User: The target is a bacterial CSD domain-containing protein.

Target sequence: MELKVEARNLDMRKGWLEKIEEEKAKLVRHYANFVLHLRVTIEATPGYKEGGYEVRLVASVPNDTVVVKRWGEKVRPILVEAFDVLGLRLKEIVRKKQNHKNVKVSEAIVAGNVSGTIKKLFPEDAYGFITTPDDDEVFFHENVLRDVSMHQLSEGDAVMLAITSGDKGPQASWVRMAKA

Starting minibinder: SELLERLLRDMTEEQRRAVYRIMRRAAKMSENEREMVINFFADYYADELEGQGHDWTETEVREGLIIILAEVNQ

The predicted pose of the binder on its target:
């Protein structure tokens, strides 16, 4: 995969370059050489009224081009979101090609609607751990809680969650109280 | 270390207190739990520092957290 990174109307930051290389590495792990070229453009948008920044991904794959655009107030979160959207679109393209020929693809493990139990809580720093029935331990931060706040949780509470597993270990992408 | 001194200088007093508290607790955790905490908060604080106008990579923040972990284990 050839990578080109460009910043417009701003200076590139080393933290953005590191994040882009990390996301590129994830794409190569999942899709090997399926993505031929990737262009990442970060552009400062005029004023606070338009969310601050735009991230544009242009990915070239055999017989297709995928364009993803995202806007936001912070570049690092919109980079992550943009690459997640790109991954979903690549998954669909690969699934379509698998109907016509075999293409080797490695996918990220995402498990939604998993039951779990609150194992540990650290409310002062807004994080905790959940144990699944398979004895997997999953990290979560309060930013993924749905319909519950951290102070309403206790160790031993039954929850439902989605798990994203990657090179940084299993993390919850959302957590909610289990319904009776 | 020069990296830790720079990191703490760029952090607010609240952030400094929080990272020391987080790493003190992580020191008492299992290796897997500690690794998950370090990985999450390295990214979290790199993002917060960016919002404050400071240019830190997640890797640099992670190195700082590891130095703090070593200090609190003494």
């Amino acid at each position: 995969m050839e990578l080109k990174v460009e910043a417009r109307n701003l200076d590139m930051r080393k933290g953005w370059l590191e994040k882009i290389e990390e996301e590129k590495a994830k794409l190569v792990r999942h899709y090997a050489n399926f993505v031929l070229h990737l262009r990442v453009t970060i552009e400062a948008t005029p004023g606070y009224k338009e969310g601050g920044y735009e991230v544009r991904l242009v990915a070239s794959v055999p017989n297709d081009t995928v364009v993803v655009k995202r806007w936001g107030e912070k570049v690092r979160p919109i980079l992550v979101e943009a690459f997640d959207v790109l991954g979903l679109r690549l998954k669909e393209i690969v699934r379509k090609k698998q109907n016509h020929k075999n293409v080797k693809v490695s996918e990220a493990i995402v498990a939604g609607n998993v039951s779990g139990t609150i194992k540990k809580l650290f409310p002062e720093d807004a994080y905790g751990f959940i144990t699944t029935p398979d004895d997997d331990e999953v990290f979560f931060h309060e930013n993924v809680l749905r319909d519950v706040s951290m102070h309403q949780l206790s160790e031993g509470d039954a929850v439902m969650l989605a798990i994203t597993s990657g090179d940084k270990g299993p993390q919850a992408s959302w957590v909610r109280m289990a319904k009776a | 270390s020069e990296l830790l001194e720079r990191l703490l200088r760029d952090m607010t007093e609240e952030q400094r207190r929080a990272v020391y508290r987080i790493m003190r607790r992580a020191a008492k955790m299992s290796e897997n739990e500690r690794e998950m905490v370090i990985n999450f908060f390295a990214d979290y604080y790199a993002d917060e520092l960016e919002g404050q106008g400071h240019d830190w990579t997640e890797t640099e923040v992670r190195e700082g957290l590891i130095i703090i972990l070593a200090e609190v284990n003494q």

Advisor: All structures and binding effects described here are computed predictions rather than measurements.

User: What do F40W, F41Y, Y44F and T57V do to the starting binder?

Advisor: Predicted binding is far weaker, and no reliable pose emerges. In the starting design, binder Phe40 rests on target Phe139 and His141, and Phe41 on target Tyr127. Larger rings may crowd this aromatic patch, though Val57 also cannot keep threonine's side-chain hydrogen bonding with target Glu18.

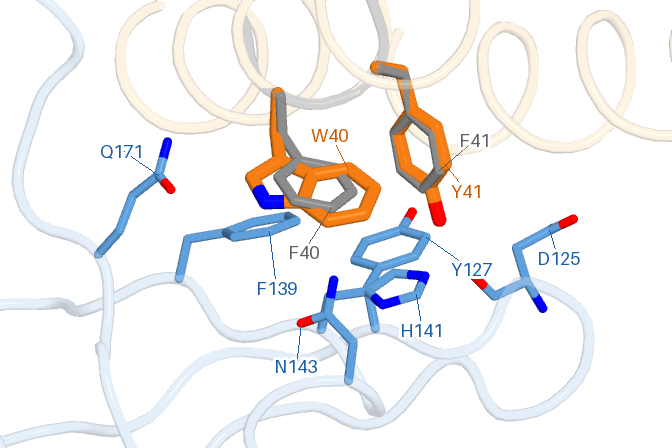
F40W and F41Y overlaid on the earlier pose near target Tyr127, Phe139 and His141, with old side chains gray, new ones orange and target residues blue. The close-ups each come from a single predicted structure, whose polar contacts are dashed; some don't hold up in repeat predictions, and the text doesn't count them.

User: How about M36R with T57S?

Advisor: The modelled interface deteriorates sharply, leaving the binder's position uncertain. Binder Met36 lies against target Phe129, Glu137, Phe139 and Pro170. Burying arginine's charge in that mostly nonpolar site is plausibly the problem.

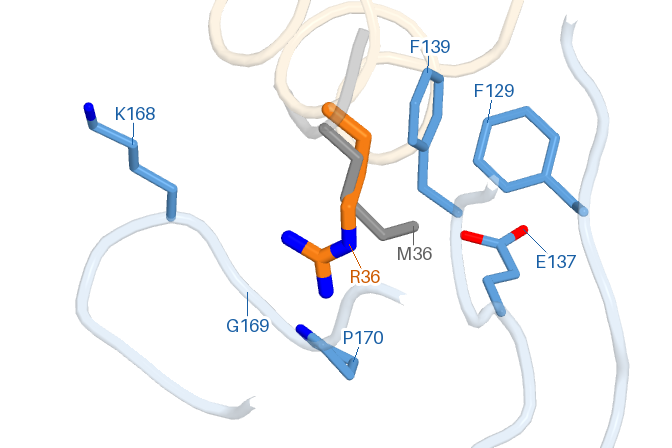
M36R beside target Phe129, Glu137, Phe139 and Pro170.

User: And M29Y, F40L, E50V and T59R?

Advisor: Predicted affinity falls steeply, and the binder shifts. Its residue 29 trades packing on target Phe122, Tyr127 and Phe129 for a hydrogen bond to Tyr127. Binder Leu40 no longer reaches target His141, Val50 and Arg59 lose their partners, and Glu33 loses its salt bridges to target Lys119 and Lys120.

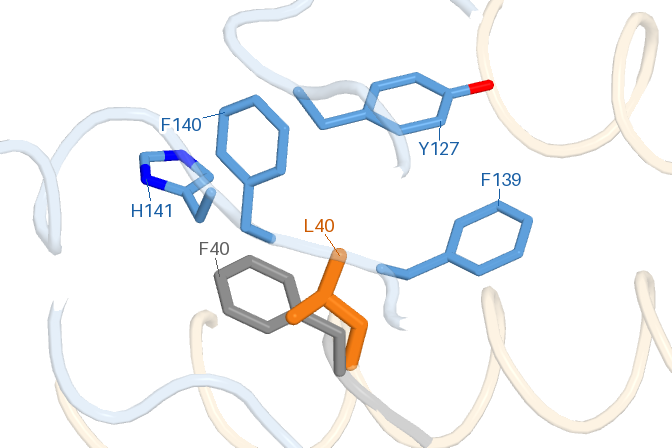
F40L near target Phe139, Phe140 and His141, with the old binder overlaid on the new pose.

User: What happens with E33D, V37F, D43A and A46N?

Advisor: Predicted binding is much weaker, with no dependable pose. The shorter binder Asp33 may not reach target Lys119 and Lys120, and Phe37 may be too large for valine's place against target Tyr127 and Phe129. Binder Ala43 also cannot keep aspartate's salt bridges to target Lys19 and Arg76.

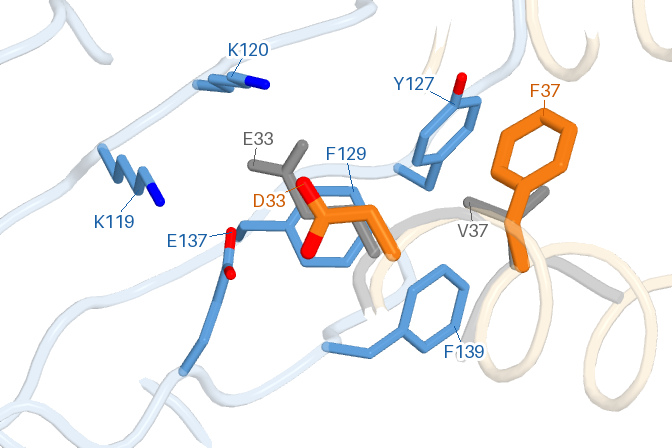
E33D and V37F near target Lys119, Lys120, Tyr127 and Phe129.

User: What about A18Y, R21H and E58R?

Advisor: There is a large fall in predicted affinity. Binder Tyr18 gains contact with target Asp125, but His21 loses arginine's salt bridges to target Glu124 and Asp125. Binder Arg58 pairs with target Glu22 while giving up bridges to Lys19, Arg76 and Lys168. The lost pairings probably outweigh the gains.

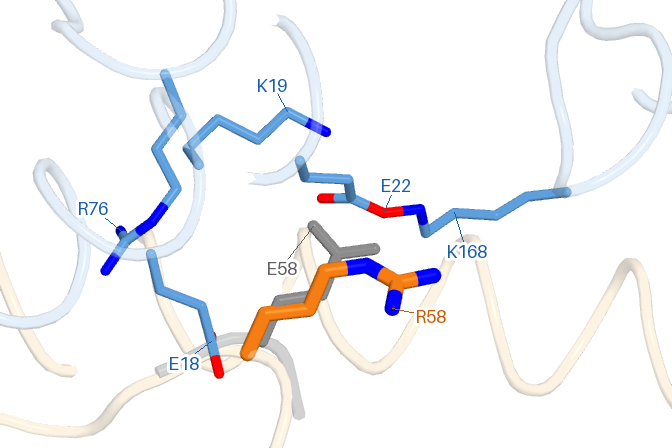
E58R among target Glu18, Lys19, Glu22, Arg76 and Lys168.

User: How do R25N and E35Q fare?

Advisor: The modelled interface improves, making this design the current lead. Binder Asn25 still touches target Phe122, although arginine's salt bridges to Glu124 and Asp125 are gone. Binder Arg21 now also packs against target Asp125, and Val37 against target Phe139, which may compensate. Binder position 35 has no stable contact before or after.

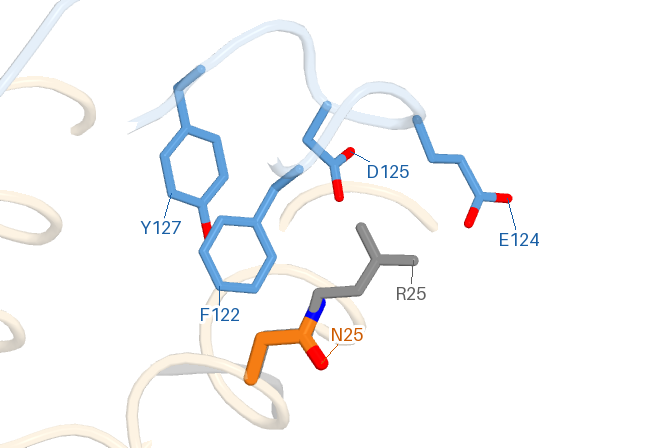
R25N beside target Phe122, Glu124 and Asp125.

User: What if L49W, T59S and I66L are added?

Advisor: Predicted binding is stronger, and these edits join the current lead. Binder Ser59 keeps threonine's hydrogen bonds to target Glu18, positions 49 and 66 remain without steady contact, and Arg21 loses its packing on target Asp125. The contacts do not explain the gain.

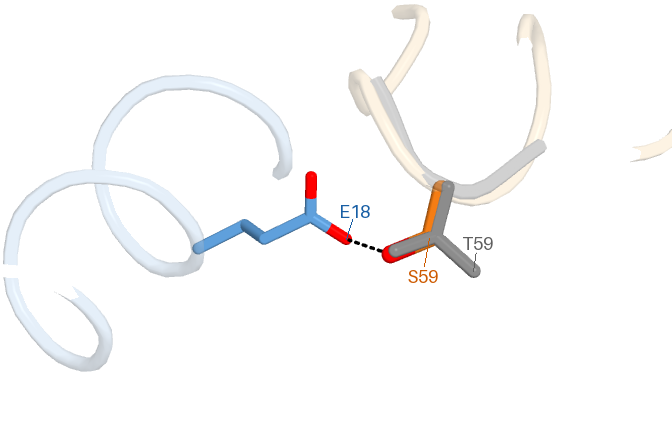
T59S beside target Glu18.

User: And T57S with I67E?

Advisor: Predicted affinity is essentially unchanged, so the current lead stays. Binder Thr57 touches target Lys14, Gly15 and Glu18, whereas serine keeps only Lys14, suggesting that this loop packing matters little. Binder position 67 stays clear of the target.

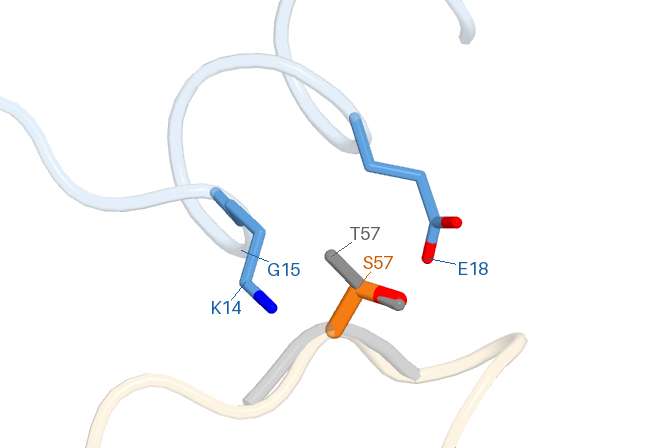
T57S near target Lys14, Gly15 and Glu18.

User: What do V37Y, D43K and E50V do?

Advisor: The modelled interface deteriorates badly, and no trustworthy pose remains. Binder Val37 sits among target Tyr127, Phe129 and Phe139, where tyrosine, like phenylalanine, may not fit. Binder Lys43 would also put positive charge where aspartate pairs with target Lys19 and Arg76.

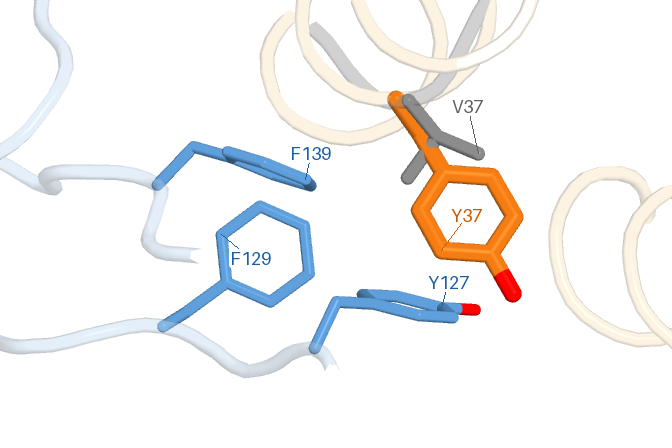
V37Y overlaid on the earlier pose, among target Tyr127, Phe129 and Phe139.

User: How about I22M and G53P?

Advisor: Predicted binding is far weaker. Binder residue 22 swaps packing on target Asp125 for a backbone hydrogen bond to Tyr127. Binder Pro53, which has no backbone NH, loses glycine's hydrogen bond to target Arg13. The salt bridges to target Glu124 and Asp125 pass from binder Arg21 to Arg24, perhaps a poorer arrangement.

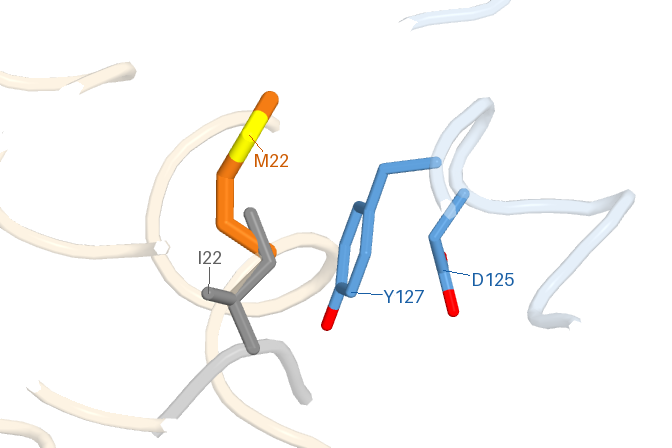
I22M near target Asp125 and Tyr127.

User: What comes of A18S, M29L, E50A and G51Q?

Advisor: Predicted affinity rises, and this becomes the current lead. Binder Leu29 keeps target Phe122 and Phe129 but releases Tyr127, while Ser18 only grazes target Asp125. Binder Ala50 gives up target Trp16 and Arg76, and Gln51 makes no lasting contact.

The pose also shifts: binder Asp43 and Asp47 leave target Lys19, Arg76 and Lys74 for Lys96, and binder Asp55 meets target Val68. This arrangement may account for the gain, but no single edit can be credited.

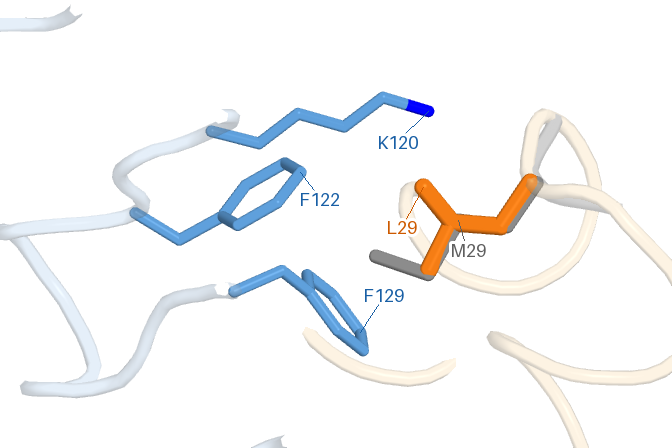
M29L near target Phe122 and Phe129, with the old binder overlaid on the new pose.

User: And L3E, R17E, S18A and T57S?

Advisor: Predicted binding is weaker. The pose moves, and binder residue 57 loses its packing on target Arg89. Binder Asp43 parts from target Lys96, and Asp55 from target Val68 and Arg70. Binder Glu3, Glu17 and Ala18 have no steady contacts, so any effect of theirs is probably indirect.

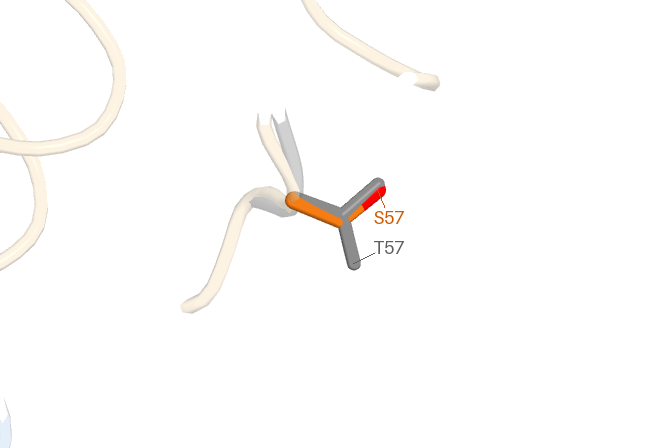
T57S with the old binder overlaid on the new pose and no target residue close enough to draw.

User: What about I22H, L29Y, M36I and N39Y?

Advisor: Predicted affinity falls a long way, without a credible pose. Binder Ile36 is branched and may fit methionine's site poorly, while Tyr39 could disrupt asparagine's hydrogen bond to the backbone of target Lys168. Tyrosine at binder position 29 again accompanies a large loss, though its share is unknown.

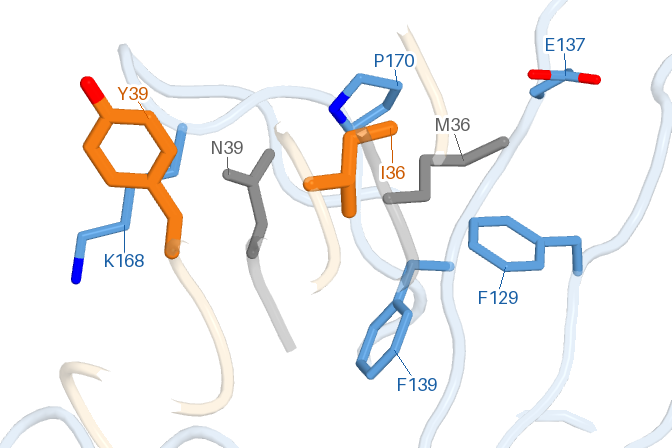
M36I and N39Y near target Phe129, Phe139, Lys168 and Pro170.

User: How do R6I, S18A, L29A and F41W fare?

Advisor: The modelled interface deteriorates. Binder Ile6 removes a repulsion with target Arg70 and touches Trp71, and Trp41 keeps phenylalanine's contacts with target Tyr127 and His141. However, binder Ala29 no longer reaches target Phe122 or Phe129, and Val37 loses target Phe139. Thinner aromatic packing is the likely cost.

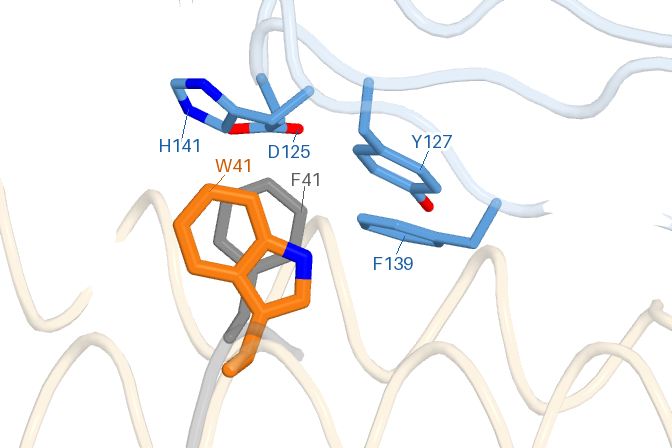
F41W near target Tyr127, Phe139 and His141.

User: And S18Y with T57L?

Advisor: Predicted binding is weaker, although both residues gain contacts. Binder Tyr18 hydrogen-bonds to the backbone of target Asp125, and Leu57 adds target Val85 and Leu88 to Arg89. Meanwhile binder Arg21 loses its bridge to target Glu124, and Asn25 leaves target Phe122. Tyrosine may be displacing their helix.

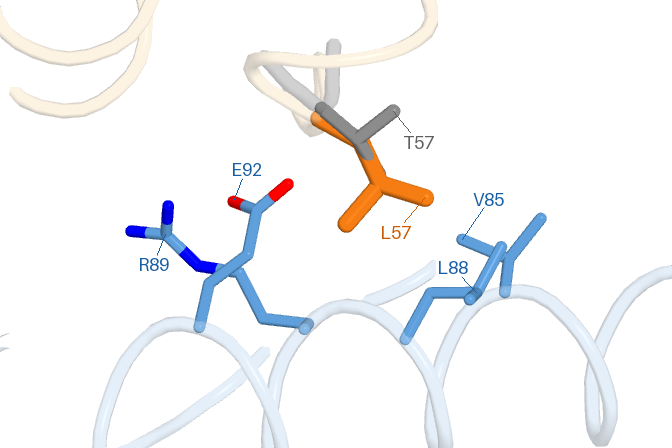
T57L beside target Val85, Leu88 and Arg89.

User: Which design is best overall, and what does this target want?

Advisor: The best is the current lead, carrying A18S, R25N, M29L, E35Q, L49W, E50A, G51Q, T59S and I66L. Its predicted binding is far stronger than the starting design's, and its interface is modelled with confidence.

Final sequence: SELLERLLRDMTEEQRRSVYRIMRNAAKLSENERQMVINFFADYYADEWAQQGHDWTESEVREGLLIILAEVNQ

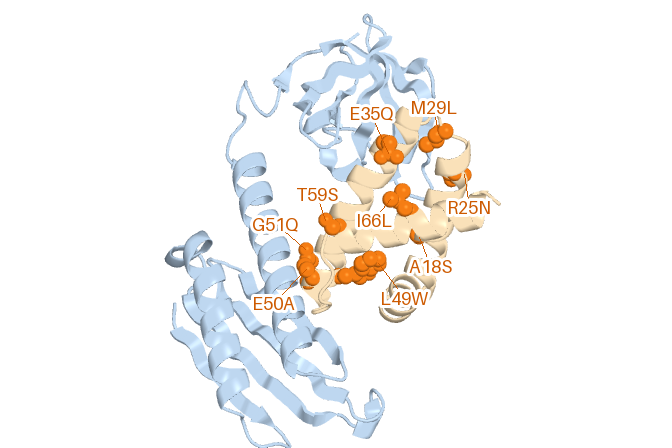
The final complex, with the target pale blue, the binder pale orange and side chains that differ from the start as orange spheres.

The predictions favor a nonpolar binder face over target Phe122, Tyr127, Phe129, Phe139 and His141: medium-sized Leu29, flexible Met36, compact Val37, and aromatic Phe40 and Phe41.

Around it, they favor complementary charges: binder Arg21 with target Glu124 and Asp125, Glu33 with target Lys119 and Lys120, Asp43 and Asp47 with target Lys96, and Asp55 and Glu60 with target Arg70. Small polar side chains suit binder position 25, on target Phe122, and position 39, at the backbone of target Lys168.

Because edits come in groups, the cautions are inferences. The predictions disfavor aromatic rings at binder positions 18, 29 and 37, alanine at 29, charge or branching at 36, resizing Phe40, and replacing Arg21, Glu33 or Asp43. Extra contacts at the edge do not appear to repay the loss of established ones.